Antibody Fv variants against a Bacillota DUF1016 N-terminal domain-containing protein

Target sequence: MENQLTPNNSMILEIRELLENARKNVAQQVNTQLLTTYWNIGRIIVEYEQQNQIRADYGKQTLKELSKELTREFGKGFSRSNLQNMRAFYLAYEKCQTVSGNRL

Starting Fv, with heavy (HC) and light (LC) chains each numbered sequentially: VH: QVQLVQSGGEVKKPGASVKVSCKASGYTPDFYLMSWVRQAPGQGLEWMGWINNLEGGAKYAQKVQGRVSMTIDTHTSTANMELRSLRSDDTAVYYCAKLSFKVTPDGVTIDPHVWGQGTTVTVSS VL: DVVMTQSPLSLPVTLGQPASISCRSSQSLVDSFDVIYLSWFQQRPGQSPRRLIYKGSTRDSGVPDRFSGSGSGTDFTLKISRVEAEDVGVYYCMQDRQVPETFGGGTKVEIK

All structures and binding changes here are computed predictions, and none has been checked by measurement.

1. With HC p.Asn52Arg + p.Val103Pro + p.Gly107Leu, the predicted interaction is undermined. In the starting design, our first reference, HC Asn52 hydrogen-bonds to the backbone of target Tyr93, HC Val103 rests against target Leu34, Leu35 and Tyr38, and HC Gly107 skims the surface nearby. The variant cannot be placed reliably, so no single swap takes the blame.

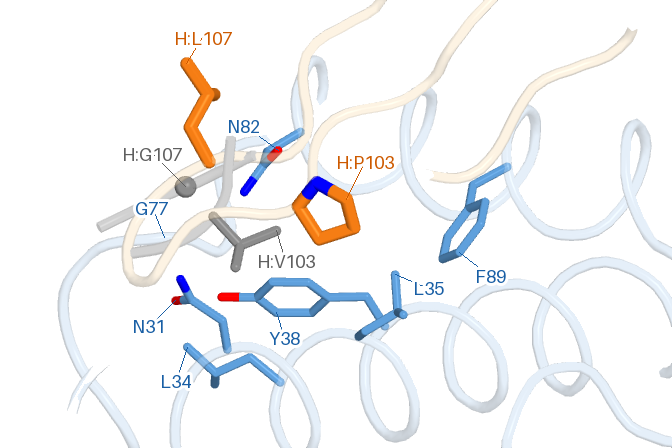
HC p.Val103Pro + p.Gly107Leu near target Leu34, Leu35, Tyr38 and Asn82, with old side chains gray, new ones orange and target residues blue. Only one of the repeated predictions is pictured each time, with dashes for its possible hydrogen bonds; the discussion ignores those that don't recur across predictions.

2. The HC p.Tyr32Gln + p.Pro105Arg + LC p.Ser32Gly form is predicted to grip about as tightly as the reference, which stays. HC Gln32 keeps target Leu35 but loses the hydrogen bond to Thr32. HC Arg105 trades proline's contact with target Leu34 for a backbone hydrogen bond to Tyr38, while LC 32 remains marginal. Losses and gains may cancel.

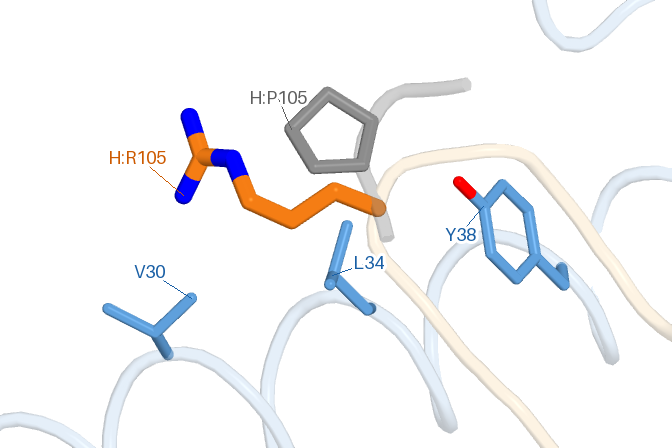
HC p.Pro105Arg beside target Val30, Leu34 and Tyr38.

3. The predicted effect of LC p.Phe33Leu is that binding gets neither stronger nor weaker. This CDR-L1 ring lies against target Glu49, Leu63, Gln84 and Arg87. Leucine keeps only Glu49 and Arg87, and the backbone hydrogen bond to Gln84 goes. A smaller hydrophobe apparently suffices, but the swap is not kept.

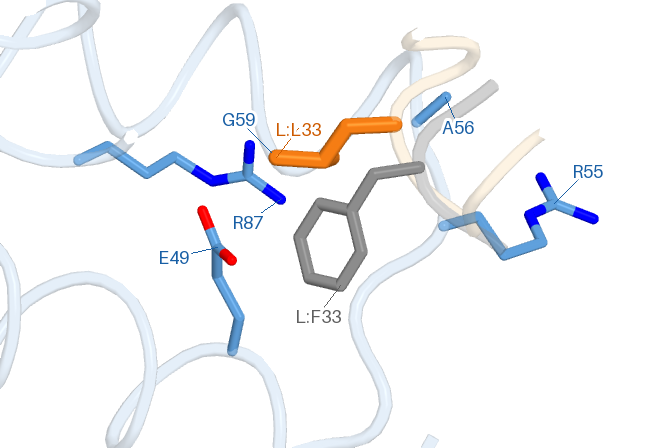
LC p.Phe33Leu near target Glu49 and Arg87, with the old binder laid onto the new pose.

4. With HC p.Tyr32Thr + p.Val103Tyr + LC p.Phe33Lys, the modelled interaction is weakened. The swaps alter both HC residues touching target Leu35 from CDR-H1 and CDR-H3, and put a positive charge where LC Phe33 meets target Leu63 and Arg87. That charge could be unwelcome, but without a dependable model the cause stays open. The reference stands.

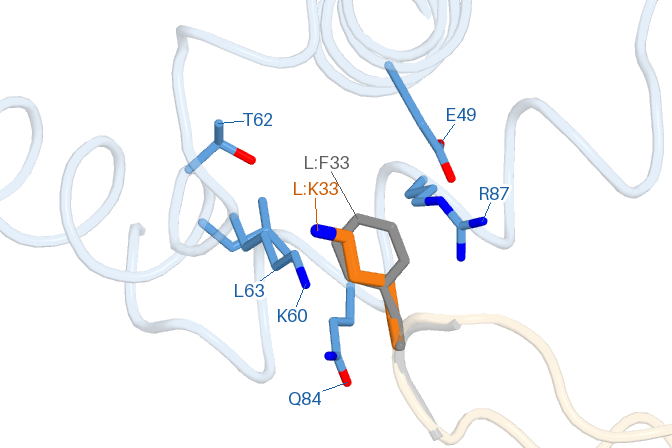
LC p.Phe33Lys near target Glu49, Leu63 and Arg87, with the variant laid onto the earlier pose.

5. The HC p.Glu55Leu + p.Phe101Thr + LC p.Val35Pro form is expected to grip less tightly and is dropped. In the reference, HC Glu55 touches target Trp39 and hydrogen-bonds to Asn40, HC Phe101 meets target Phe89 and Tyr93, and LC Val35 grazes target Gln84. Losing the aromatic contact is a plausible cost, though the variant's placement is too uncertain to tell.

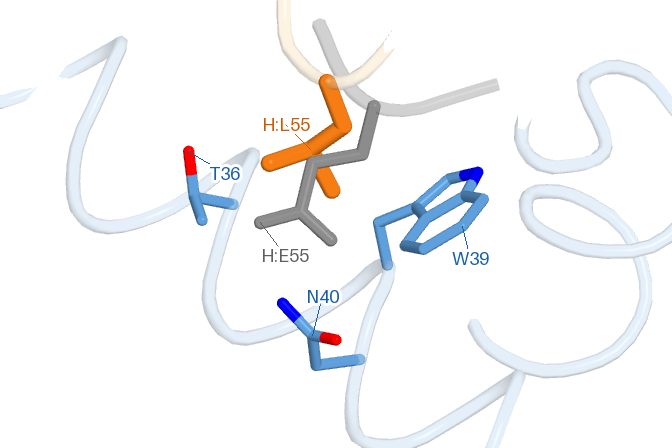
HC p.Glu55Leu beside target Thr36, Trp39 and Asn40.

6. The predicted effect of HC p.Leu54Phe is stronger binding, and this becomes the reference. In CDR-H2, leucine touches target Leu35, Thr36 and Trp39, whereas phenylalanine sits against Leu35 and Tyr93. LC Tyr37 also gains a hydrogen bond to target Arg87, so the benefit may come from a resettled interface as much as from the ring itself.

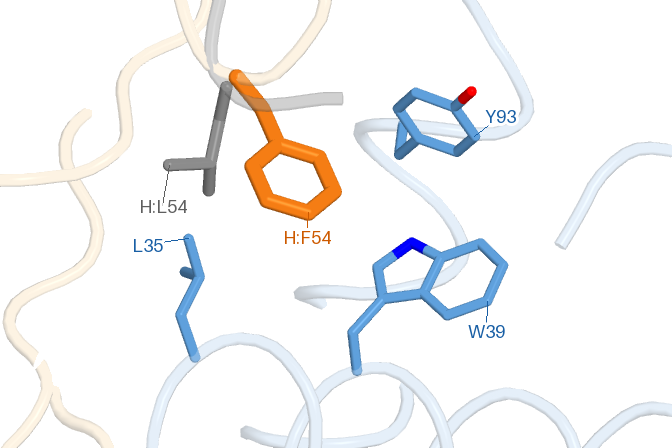
HC p.Leu54Phe among target Leu35, Trp39 and Tyr93, with the old binder laid onto the new pose.

7. With HC p.Asp106Glu, the predicted interaction is essentially undisturbed. The longer acid in CDR-H3 loses the salt bridge to target Lys76 but preserves the backbone hydrogen bond to Asn82, suggesting that the charge pair contributes little. Aspartate stays.

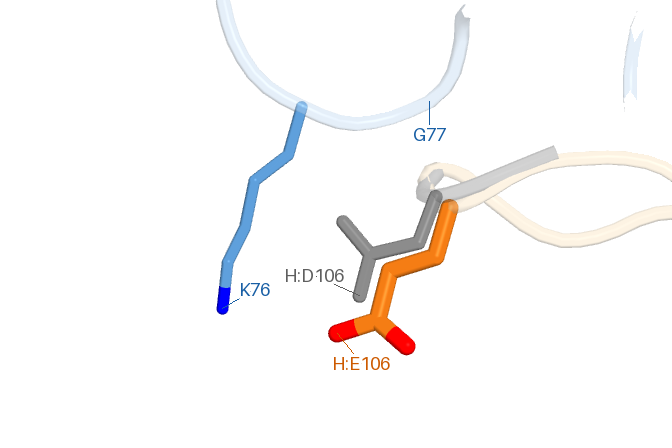
HC p.Asp106Glu beside target Lys76 and Gly77.

8. The HC p.Pro29Leu form grips about as tightly in the model and is not adopted. Leucine in CDR-H1 leans on target Asn31 in place of a backbone hydrogen bond to it. Elsewhere, LC Ser32 gains contact with target Glu49 and HC Phe54 loses target Leu35, apparently an even trade.

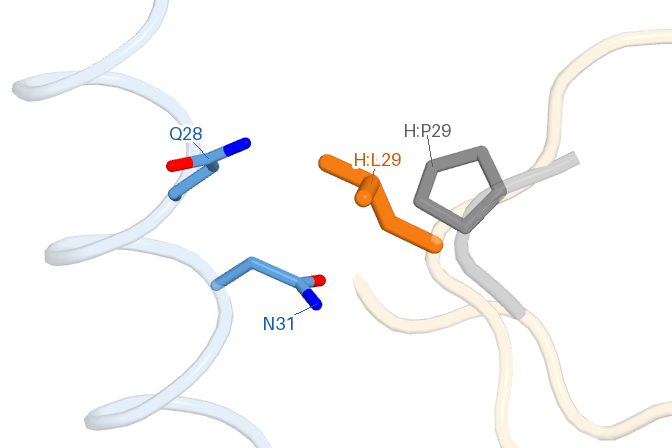
HC p.Pro29Leu beside target Gln28 and Asn31.

9. For HC p.Pro29Ile + p.Leu33Tyr + p.Asn52Ile, the predicted effect is much weaker binding, so the reference holds. There, HC Pro29 makes its backbone bond to target Asn31, and HC Leu33 and Asn52 both touch target Cys96. A bulky ring and a branched hydrophobe might crowd that spot, but no trustworthy complex emerges to test the idea.

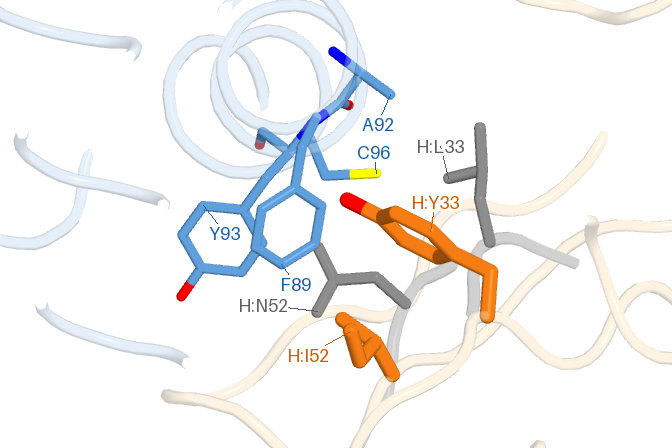
HC p.Leu33Tyr + p.Asn52Ile near target Phe89, Ala92, Tyr93 and Cys96.

10. Due to LC p.Asp34Tyr, the predicted interaction is undermined, and the swap is discarded. This CDR-L1 aspartate forms a salt bridge with target Lys60, which neutral tyrosine cannot replace. The variant's position is unresolved, but lost charge pairing or added bulk is a reasonable explanation.

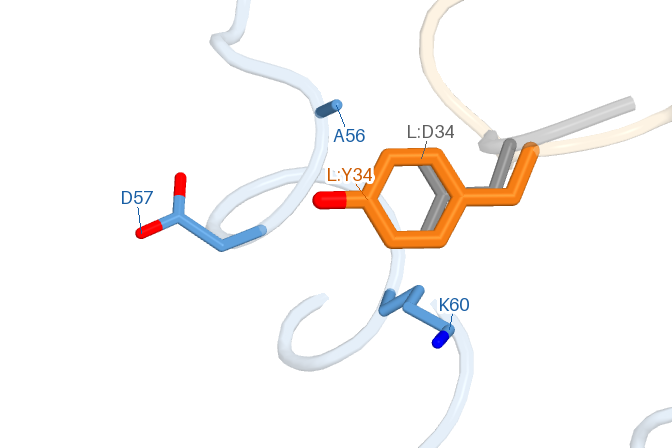
LC p.Asp34Tyr near target Ala56, Asp57 and Lys60.

11. The HC p.Glu55Asp form is predicted to grip far more tightly and becomes the reference. By now HC Glu55 has no stable partner. Aspartate, one methylene shorter, lies against target Tyr93 and hydrogen-bonds to it, while HC Phe54 picks up target Leu104. Since the charge is unchanged, the gain probably reflects a carboxylate held at a better distance.

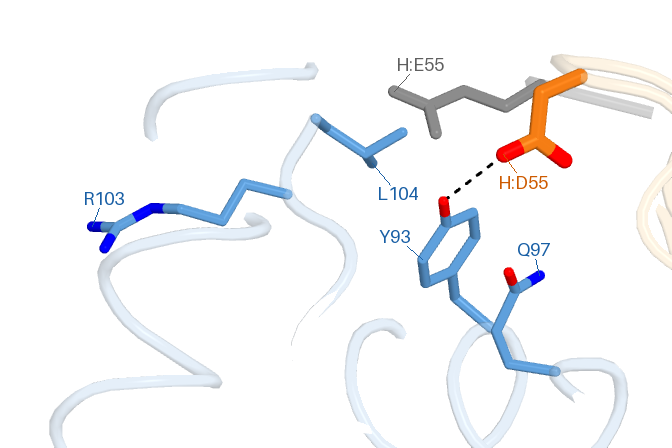
HC p.Glu55Asp near target Tyr93, Gln97 and Leu104.

12. The expected effect of HC p.Asp106Tyr is no real change in binding, and the reference stays. The ring rests on target Lys76, and the backbone bond to Asn82 again survives, which may explain this position's tolerance. HC Lys59 gains a hydrogen bond to the backbone of target Gln97, while LC Val99 loses target Lys95.

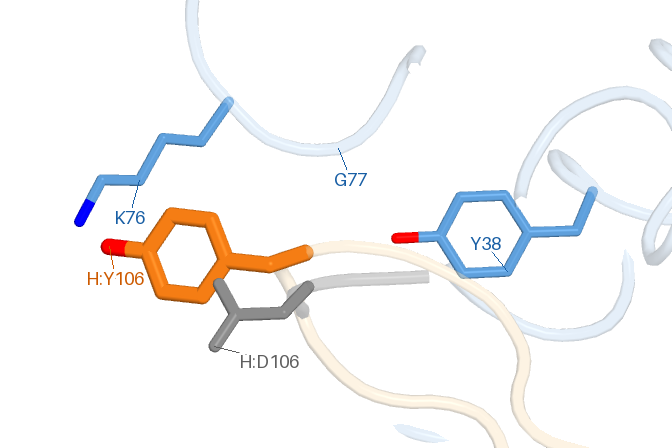
HC p.Asp106Tyr beside target Tyr38, Lys76 and Gly77.

13. With HC p.Asn52Gln + p.Phe54Leu + p.Val103Phe, the predicted interaction is reinforced, giving a new reference. HC Gln52 settles against target Tyr93 and Cys96, which asparagine only brushes. The restored HC Leu54 keeps target Leu35 and exchanges Leu104 for Tyr93. HC Phe103 holds target Leu35 and Tyr38 and reaches Phe89 instead of Leu34, and HC Phe31 gains target Ala92. Fuller coverage of this hydrophobic helical surface may be responsible, though the swaps cannot be credited separately.

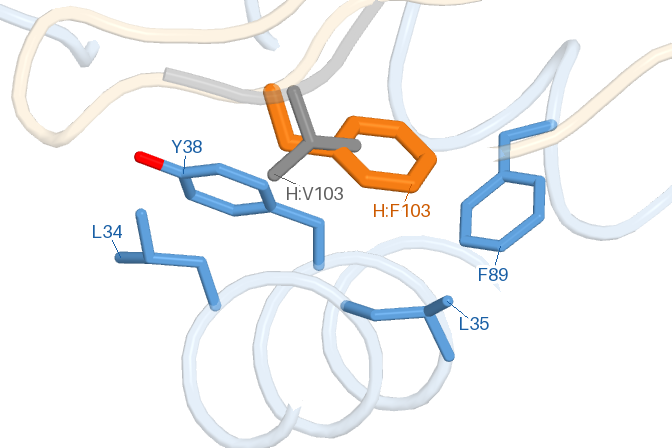
HC p.Val103Phe among target Leu34, Leu35, Tyr38 and Phe89.

14. The LC p.Ser32Thr + p.Phe33Arg + p.Asp34Arg form is expected to grip less tightly and is set aside. In the reference, LC Ser32 hydrogen-bonds to target Glu49 and Gly59, LC Phe33 nestles among target Ile45, Glu49, Gly59, Leu63 and Arg87, and LC Asp34 makes little contact. In the variant, LC Thr32 bonds to target Gln50, LC Arg33 pairs with target Glu94, and LC Arg34 touches target Gln53. HC Gln52 and Asp55 both lose target Tyr93. The Fv seems to shift, and its new salt bridges evidently fail to compensate.

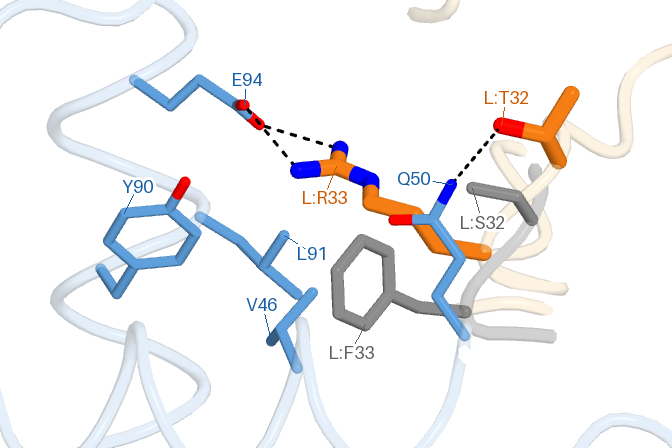
LC p.Ser32Thr + p.Phe33Arg near target Val46, Gln50 and Glu94, with the old binder laid onto the new pose.

Variant 13 is the best overall, carrying HC p.Asn52Gln + p.Glu55Asp + p.Val103Phe. It is predicted to bind far more strongly than the start, with moderate confidence in the modelled interface.

Final sequence: VH: QVQLVQSGGEVKKPGASVKVSCKASGYTPDFYLMSWVRQAPGQGLEWMGWIQNLDGGAKYAQKVQGRVSMTIDTHTSTANMELRSLRSDDTAVYYCAKLSFKFTPDGVTIDPHVWGQGTTVTVSS VL: DVVMTQSPLSLPVTLGQPASISCRSSQSLVDSFDVIYLSWFQQRPGQSPRRLIYKGSTRDSGVPDRFSGSGSGTDFTLKISRVEAEDVGVYYCMQDRQVPETFGGGTKVEIK

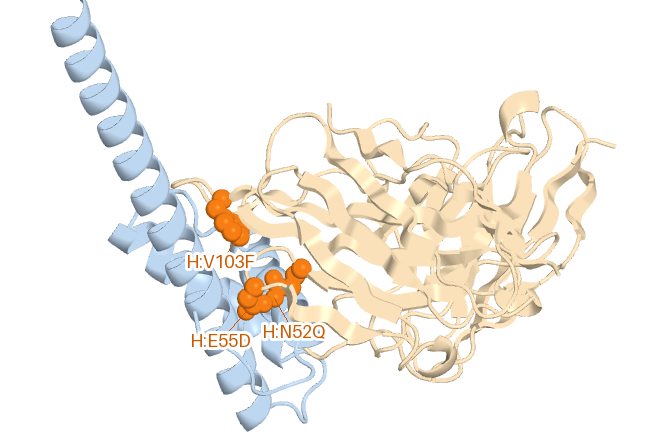
The final complex, with the target pale blue, the binder pale orange and side chains that differ from the start as orange spheres.

The predictions favor a binder that covers target Leu35, Tyr38, Phe89, Ala92 and Tyr93 with hydrophobic side chains, here HC Phe31, Leu54, Phe101 and Phe103. Target Tyr93 also rewards a short acid at HC 55, the clearest single gain, with HC Gln52 alongside. The CDR-H3 backbone from HC 104 to 108 hydrogen-bonds to target Tyr38, Asn82 and Asn85, and the side chain at HC 106 can vary. In CDR-L1, the models favor a hydrophobe at LC 33 and retain LC Asp31 opposite target Arg87. They argue against tyrosine at LC 34 and, on the evidence of combined swaps only, against positive charge at LC 33 and changes that pull CDR-H2 off target Tyr93.